# Mutating a minibinder against an EthD domain-containing protein

The target was an EthD domain-containing protein from Fusarium oxysporum Fo47.

Target sequence: MLSNSEFKLTKWRLKILYPSEAEFDYEYYTTKHMPMFEQAAGTVLLNWNVVKLVGDNVPFQIQTTFTFSSSEGFDAIMAGPWGEKLFADIKNFSSMDPLIMKHGERLEKKDIALEY

Starting binder: MDYTKLLKKLNMSKKELEELVKEHIEGAEGGFPQELIIEGIGAAFKVDYDLTDELAEQIKEVAKEVFKKL

Backbone model:
């Protein structure tokens, strides 16, 4: 709905997609890696979700979406000491690097109900 | 291609969709080839908007169109 863009709330999203070909440890990811990310991100991280992508048509198996209050929030985390830890941890659950996509979003009606 | 069903599902104009897709492309990191970025955008929209496979394929076509304009 075009008129809802007049809310003009800007959220920043980080999408992380892990290749289907990767050996991927879902239990480690959800029980070890994600809590580490939450600790590093603190209140800048508004919410996140993880989806298993099932099917043969998509070259990715896991999609994680983070919503931040600003684009600078993610960049600051990754530039600091937590960034090294988070990147180094990837090899503990994925045999391959993910596709990372950062983008802003101004169609915010579905994002108004912010959750942690 | 007829994007009417897709645009209704997304509740946005074709121009708004192209802008959102462009933001995903410009925000992509890690040196992935264009074809994998397109696949990633299709997957991301499928999850975000609960799309059918048919509509997710249309997202990939829009991404191809946006890449041609860059």
């Amino acid at each position: 709905m075009l008129s809802n863009s007049e809310f003009k709330l800007t959220k920043w999203r980080l999408k992380i997609l892990y290749p289907s070909e990767a050996e991927f440890d879902y239990e480690y990811y959800t029980t070890k890696h994600m809590p580490m990310f939450e600790q590093a991100a603190g209140t800048v991280l508004l919410n996140w979700n993880v989806v298993k992508l099932v099917g043969d048509n998509v070259p990715f198996q896991i999609q994680t979406t983070f919503t931040f209050s600003s684009s600078e929030g993610f960049d600051a985390i990754m530039a600091g000491p937590w960034g090294e830890k988070l990147f180094a941890d990837i090899k503990n659950f994925s045999s391959m690097d993910p596709l990372i996509m950062k983008h802003g979003e101004r169609l915010e009606k579905k994002d108004i109900a912010l959750e942690y | 291609m007829d994007y009417t069903k897709l645009l209704k599902k997304l509740n946005m104009s074709k121009k708004e969709l192209e802008e959102l897709v462009k933001e995903h492309i410009e925000g992509a990191e890690g040196g992935f080839p264009q074809e994998l970025i397109i696949e990633g955008i299709g997957a991301a929209f499928k999850v975000d908007y609960d799309l059918t496979d048919e509509l997710a394929e249309q997202i990939k076509e829009v991404a191809k169109e946006v890449f041609k304009k860059l």

All structures and binding changes here were predicted by a model rather than measured.

## Step 1

The binder received isoleucine in place of Glu23, which bonded to target Gly104 and Arg106, and phenylalanine in place of Glu29, which bonded to target Ile100 and Lys102. The variant looked like neither a better nor a worse predicted binder. Ile23 met target Leu9 and His103 in a shifted pose, and Phe29 met target Phe74 and Ile100, perhaps offsetting the lost salt bridges. The starting binder remained the working design, as only improvements were carried forward.

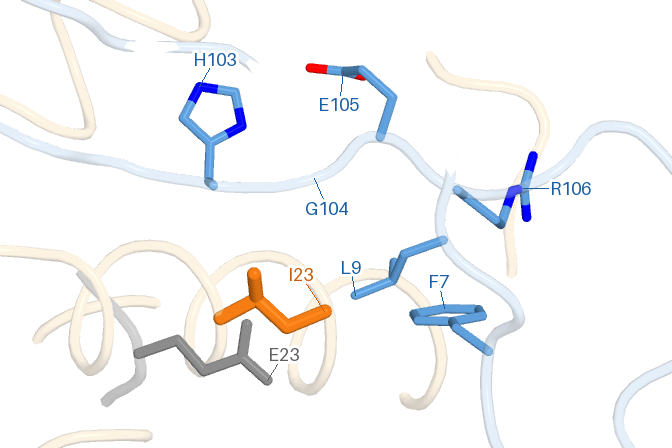
Isoleucine (orange) in place of binder Glu23 (gray), with target Leu9, His103 and Arg106 (blue). In every panel, a dashed line is a polar contact in that particular model; the text goes by what most predictions agree on, which may be fewer bonds.

## Step 2

Isoleucine went in place of binder Phe32, which lay against target Pro98 and Leu99, and methionine in place of Asp48, which paired with target Lys15. The modelled complex appeared far less stable. The binder could not be placed reliably, so either the missing ring or the missing charge could have mattered.

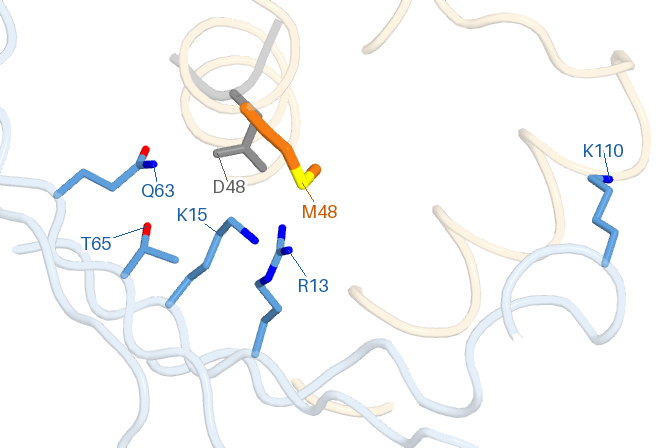
Methionine in place of binder Asp48, with target Arg13 and Lys15.

## Step 3

The binder took tyrosine in place of Glu29, the partner of target Ile100 and Lys102, and isoleucine in place of Ala43, which grazed target Leu17 and Leu53. The model suggested higher affinity, and both mutations were kept. Tyr29 retained the backbone bond to target Ile100 and leaned on it, while Ile43 settled against target Leu17, Leu53 and Phe60. Better hydrophobic coverage probably outweighed the lost salt bridge.

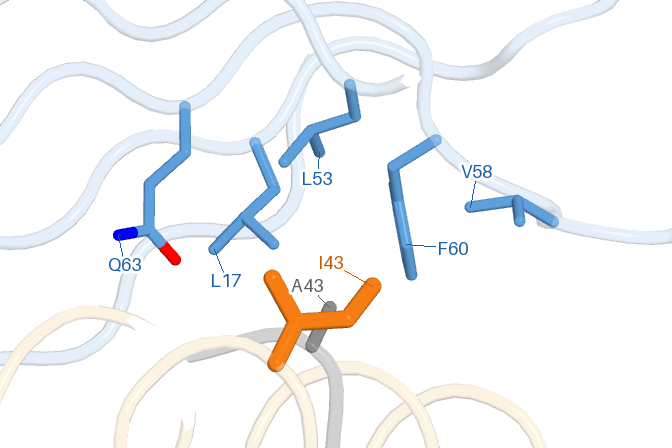
Isoleucine in place of binder Ala43, with target Leu17, Leu53 and Phe60.

## Step 4

Next came alanine in place of binder Gly40, which hardly reached target Leu17, Phe60, Leu99 and Met101, and leucine in place of Val47, which brushed target Val51 and Gln63. Binding was expected to be tighter, and both joined the working design. Those marginal contacts became proper packing, suggesting that the added carbons filled gaps beneath the binder's third helix.

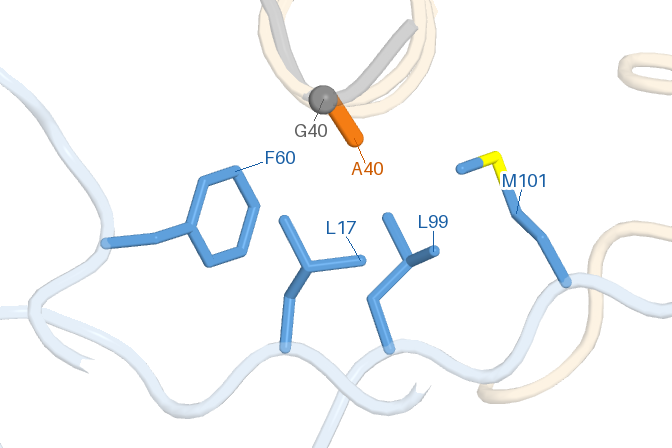
Alanine in place of binder Gly40, with target Leu17, Phe60, Leu99 and Met101.

## Step 5

Methionine went in place of binder Tyr29, on target Ile100, and leucine in place of Glu39, on target Pro59. This looked like a worse predicted binder. Both contacts survived, but binder Glu23 let go of target His103 and Gly104, and binder Ile43 left target Phe60, so the cost may have been indirect.

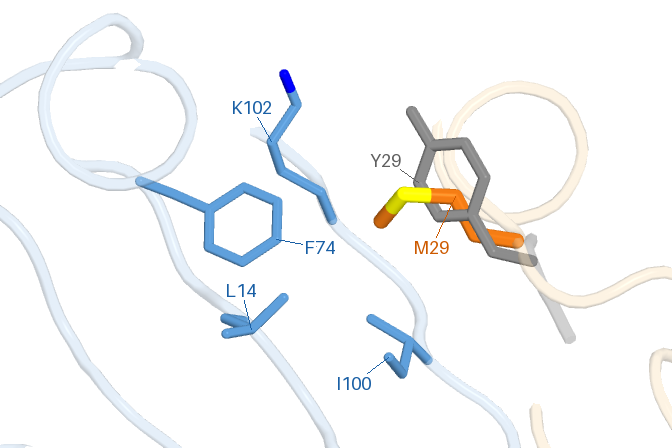
Methionine in place of binder Tyr29, with target Phe74 and Ile100.

## Step 6

The binder received serine in place of Gly27, backbone-bonded to target Lys102, and glutamate in place of Ala44, against target Lys15. The modelled complex appeared about as stable as before. Ser27 bonded to target Lys102, and Glu44 to target Lys15 and His103. Losses at binder His24, Ala40 and Ile43 may have cancelled these gains.

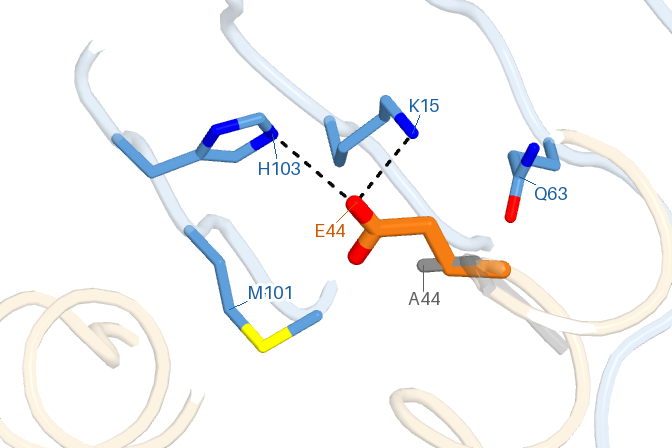
Glutamate in place of binder Ala44, with target Lys15 and His103.

## Step 7

Aspartate went in place of binder Gly27, bonded to target Lys102, and glutamine in place of Ile37, which skimmed target Leu99. Predicted affinity stayed roughly where it was. Asp27 kept the backbone bond and Gln37 remained peripheral, which probably explained the tolerance.

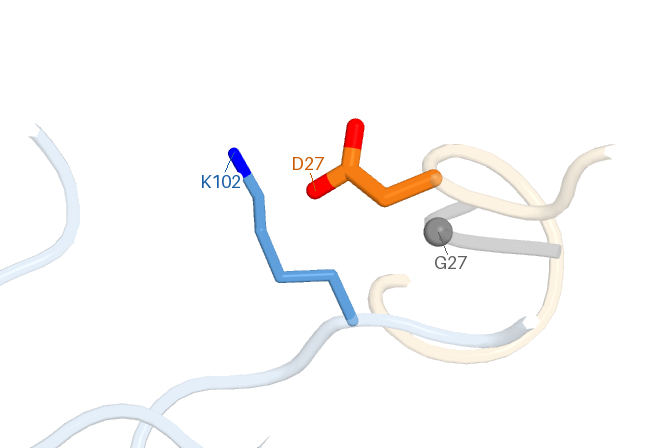
Aspartate in place of binder Gly27, with target Lys102.

## Step 8

The binder took lysine in place of Glu16 and proline in place of Ile37, residues that grazed target Arg106 and Leu99, respectively. Binding was expected to be much weaker. Contacts changed too little to explain this, but proline may have disturbed the third helix, or target Arg106 may have repelled the lysine.

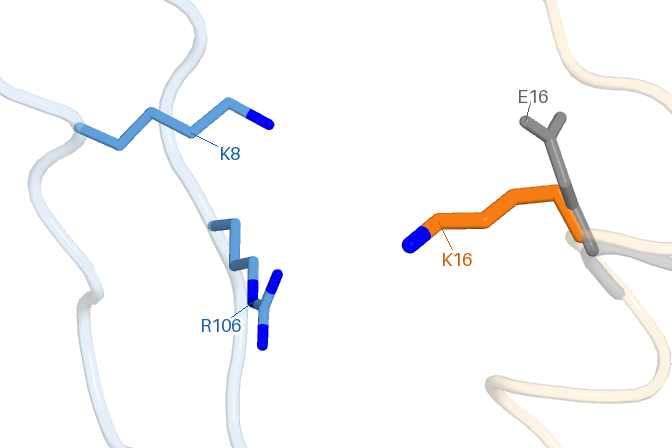
Lysine in place of binder Glu16, with target Lys8 and Arg106.

## Step 9

Tyrosines went in place of binder Glu23, which contacted target His103 and Gly104, and Asp48, which now bridged target Arg13 and Lys15. The variant looked like a far worse predicted binder. Tyr23 found target Leu9, and Tyr48 hydrogen-bonded to target Glu105, probably a poor exchange for the salt bridges.

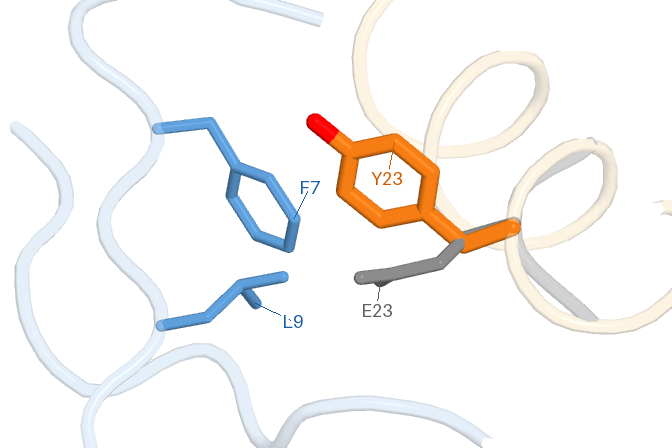
Tyrosine in place of binder Glu23, with target Phe7 and Leu9 and the old binder overlaid on the new pose.

## Step 10

The binder received arginine in place of Glu19, salt-bridged to target Arg106, and proline in place of Ala44, against target Lys15. The modelled complex appeared far less stable. Arg19 found no lasting partner, and although Pro44 kept its contact, binder Glu39 and Ala40 lost packing, as might happen if proline distorted their helix.

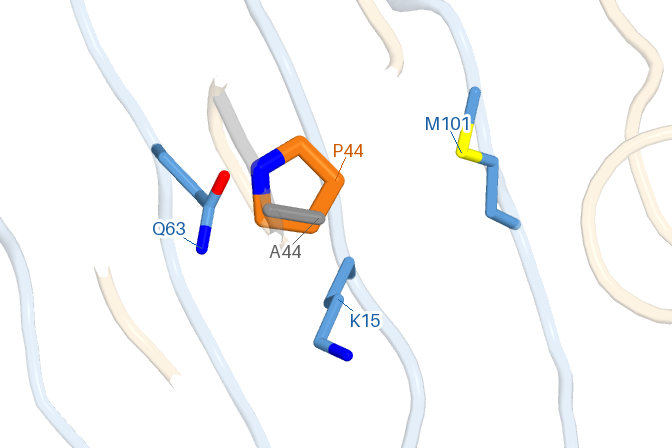
Proline in place of binder Ala44, with target Lys15, Gln63 and Met101.

## Step 11

Glutamine went in place of binder Glu16, which brushed target Arg106, and proline in place of Gly27, bonded to target Lys102. The model suggested lower affinity. Gln16 made no consistent contact. Pro27 rested on target Met101 and Lys102, but the backbone bonds to target Lys102 and Ile100 vanished, plausibly because proline lacks an amide hydrogen and constrains the chain.

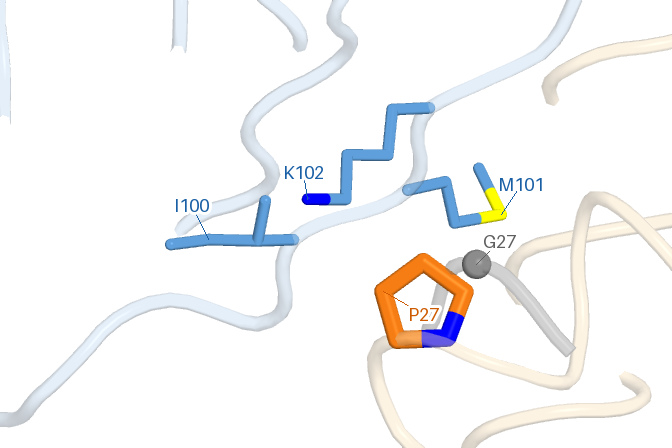
Proline in place of binder Gly27, with target Ile100, Met101 and Lys102.

## Step 12

The binder took asparagine in place of Ala40, nestled among target Leu17, Phe60, Leu99 and Met101, and tyrosine in place of Asp48, paired with target Arg13 and Lys15. Binding was expected to be much weaker. No reliable pose emerged; burying a polar amide and removing the charge were both plausible causes.

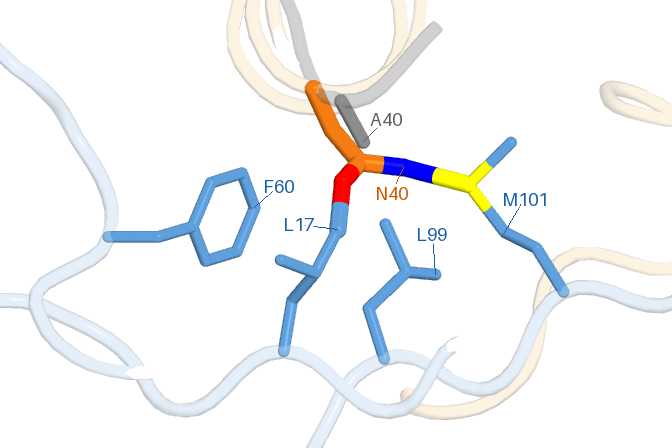
Asparagine in place of binder Ala40, with target Leu17, Phe60, Leu99 and Met101.

## Step 13

Aspartate went in place of binder Glu23, on target His103 and Gly104, and methionine in place of Leu36, on target Pro59. The predicted binder looked neither better nor worse. These conservative mutations preserved the old contacts, and Met36's extra reach to target Phe60 apparently added little.

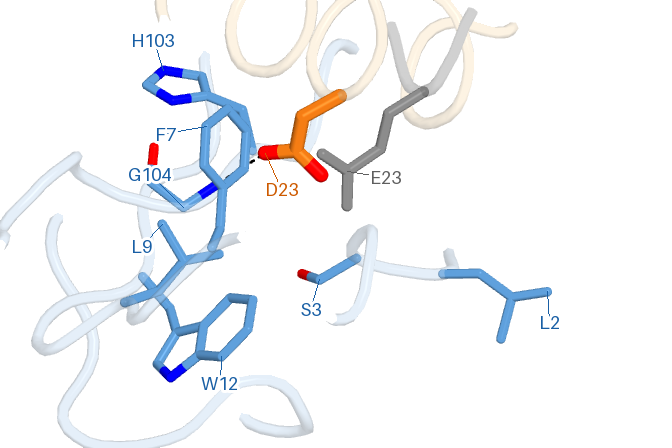
Aspartate in place of binder Glu23, with target His103 and Gly104.

## Step 14

The binder received aspartate in place of Glu39, on target Pro59, and arginine in place of Ala40, in the hydrophobic patch around target Leu17. The modelled complex appeared far less stable. Its pose was uncertain, but a long, charged arginine probably could not fit where alanine had.

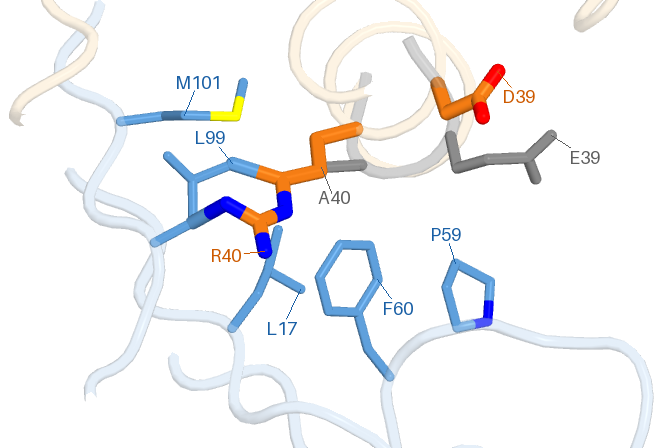
Arginine and aspartate in place of binder Ala40 and Glu39, with target Leu17, Pro59 and Phe60.

## Step 15

Aspartate went in place of binder Glu19, salt-bridged to target Arg106, and tyrosine in place of Leu20, which grazed target Gly104. The model suggested higher affinity, and both mutations were kept. Asp19 had no lasting contact, whereas Tyr20 hydrogen-bonded to target His103 and the Gly104 backbone and lay against target Arg106. A ring with a hydroxyl seemed to suit this polar edge, though tyrosine was never tested alone.

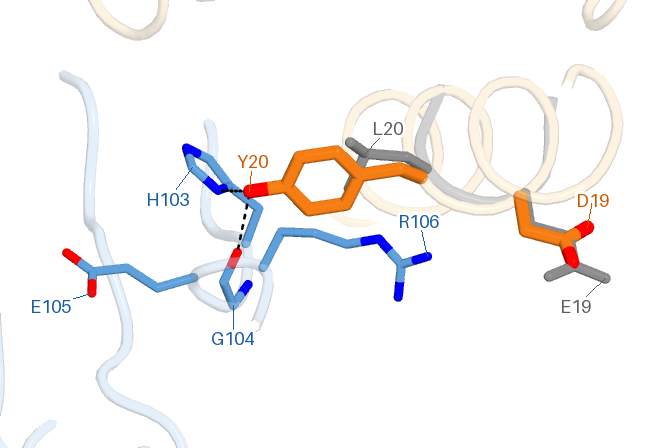
Tyrosine and aspartate in place of binder Leu20 and Glu19, with target His103, Gly104 and Arg106.

## Step 16

The binder took threonine in place of Ser13, which skimmed target Lys109, and lysine in place of Ala40, against target Leu17, Phe60 and Leu99. This looked like a far worse predicted binder. Thr13 had no steady partner. Lys40 stretched to target Lys15 while binder Phe32 and Ile43 lost contacts, suggesting crowding and an unwelcome charge.

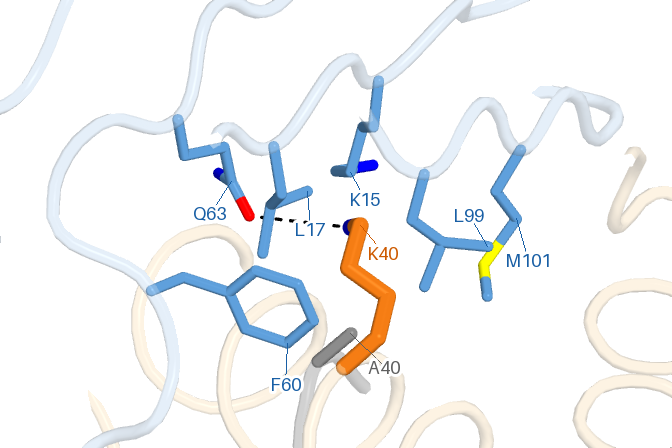
Lysine in place of binder Ala40, with target Lys15, Leu17, Leu99 and Met101.

## Step 17

Asparagine went in place of binder Phe32, which covered target Pro19, Pro98 and Leu99, and phenylalanine in place of Glu39, on target Pro59. The modelled complex appeared far less stable. No dependable pose remained, perhaps because an aromatic anchor was gone, although the bulk of Phe39 could have contributed.

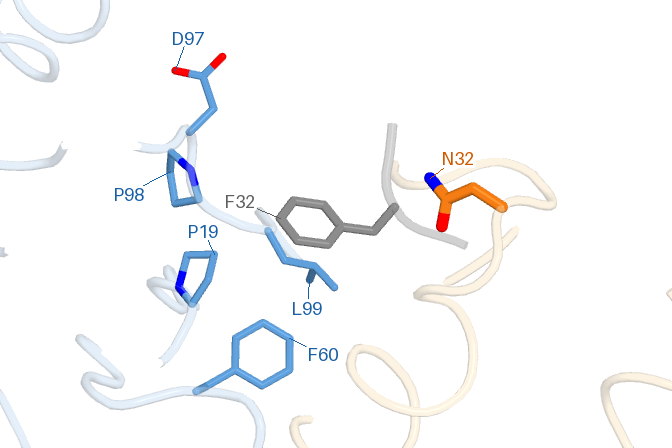
Asparagine in place of binder Phe32, overlaid on the earlier pose, with target Pro19, Pro98 and Leu99.

## Step 18

The binder received lysine in place of Gly27, bonded to target Lys102, and valine in place of Ala40, against target Leu17, Phe60 and Leu99. The model suggested much lower affinity. Both positions kept their contacts, but binder Ile43 left target Phe60. Valine may already have been too bulky, or target Lys102 may have repelled the new lysine.

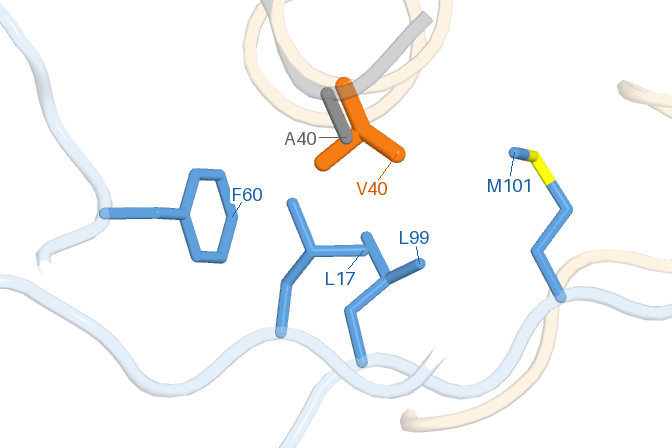
Valine in place of binder Ala40, with target Leu17, Phe60, Leu99 and Met101.

## Step 19

Isoleucine went in place of binder Ala44, against target Lys15, and glutamate in place of Asp48, paired with target Arg13 and Lys15. Binding was expected to be weaker. Glu48 bridged only target Arg13. Ile44 gained target Leu17, but binder Ile43 lost it and binder Leu47 lost target Val51, so the larger side chain may have displaced its neighbours.

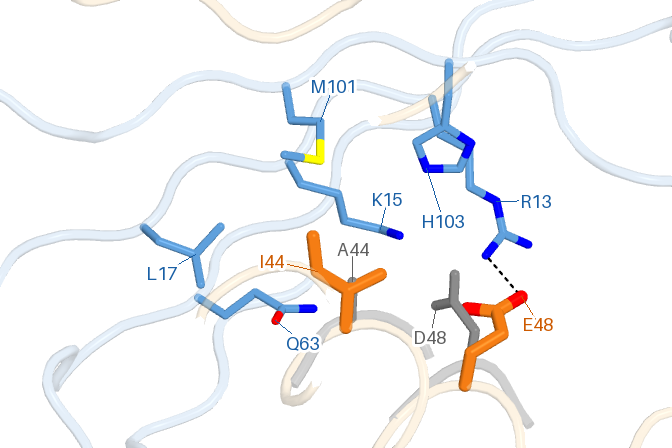
Isoleucine and glutamate in place of binder Ala44 and Asp48, with target Arg13, Lys15 and Leu17.

## What the target wanted

The best design came from step 15 and was predicted to bind far better than the start. It carried Asp19, Tyr20, Tyr29, Ala40, Ile43 and Leu47.

Final binder: MDYTKLLKKLNMSKKELEDYVKEHIEGAYGGFPQELIIEAIGIAFKLDYDLTDELAEQIKEVAKEVFKKL

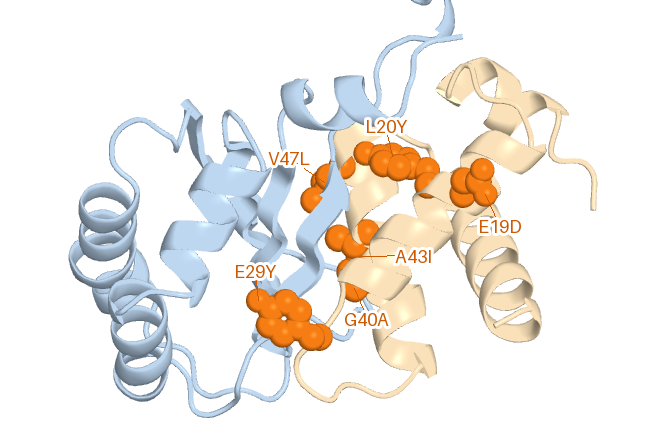
The final complex, with the target pale blue, the binder pale orange and the mutated side chains as orange spheres.

Because mutations came in pairs, individual preferences remained inferences. The predictions favored a closely fitted hydrophobic face on the binder's third helix: a small Ala40 against target Leu17, Phe60 and Leu99, a larger Ile43 against target Leu17, Leu53 and Phe60, and Leu47 on target Val51. Beside it, they favored aromatic rings at binder positions 29 and 32, over target Ile100 and over target Pro19, Pro98 and Leu99, respectively.

Around that core, they favored binder Asp48 facing target Arg13 and Lys15, binder Tyr20 reaching target His103, Gly104 and Arg106, and backbone bonds from binder positions 27 and 29 to target Lys102 and Ile100. They disfavored variants with proline in a binder helix, anything larger than alanine at binder position 40, or a replacement for binder Phe32 or Asp48.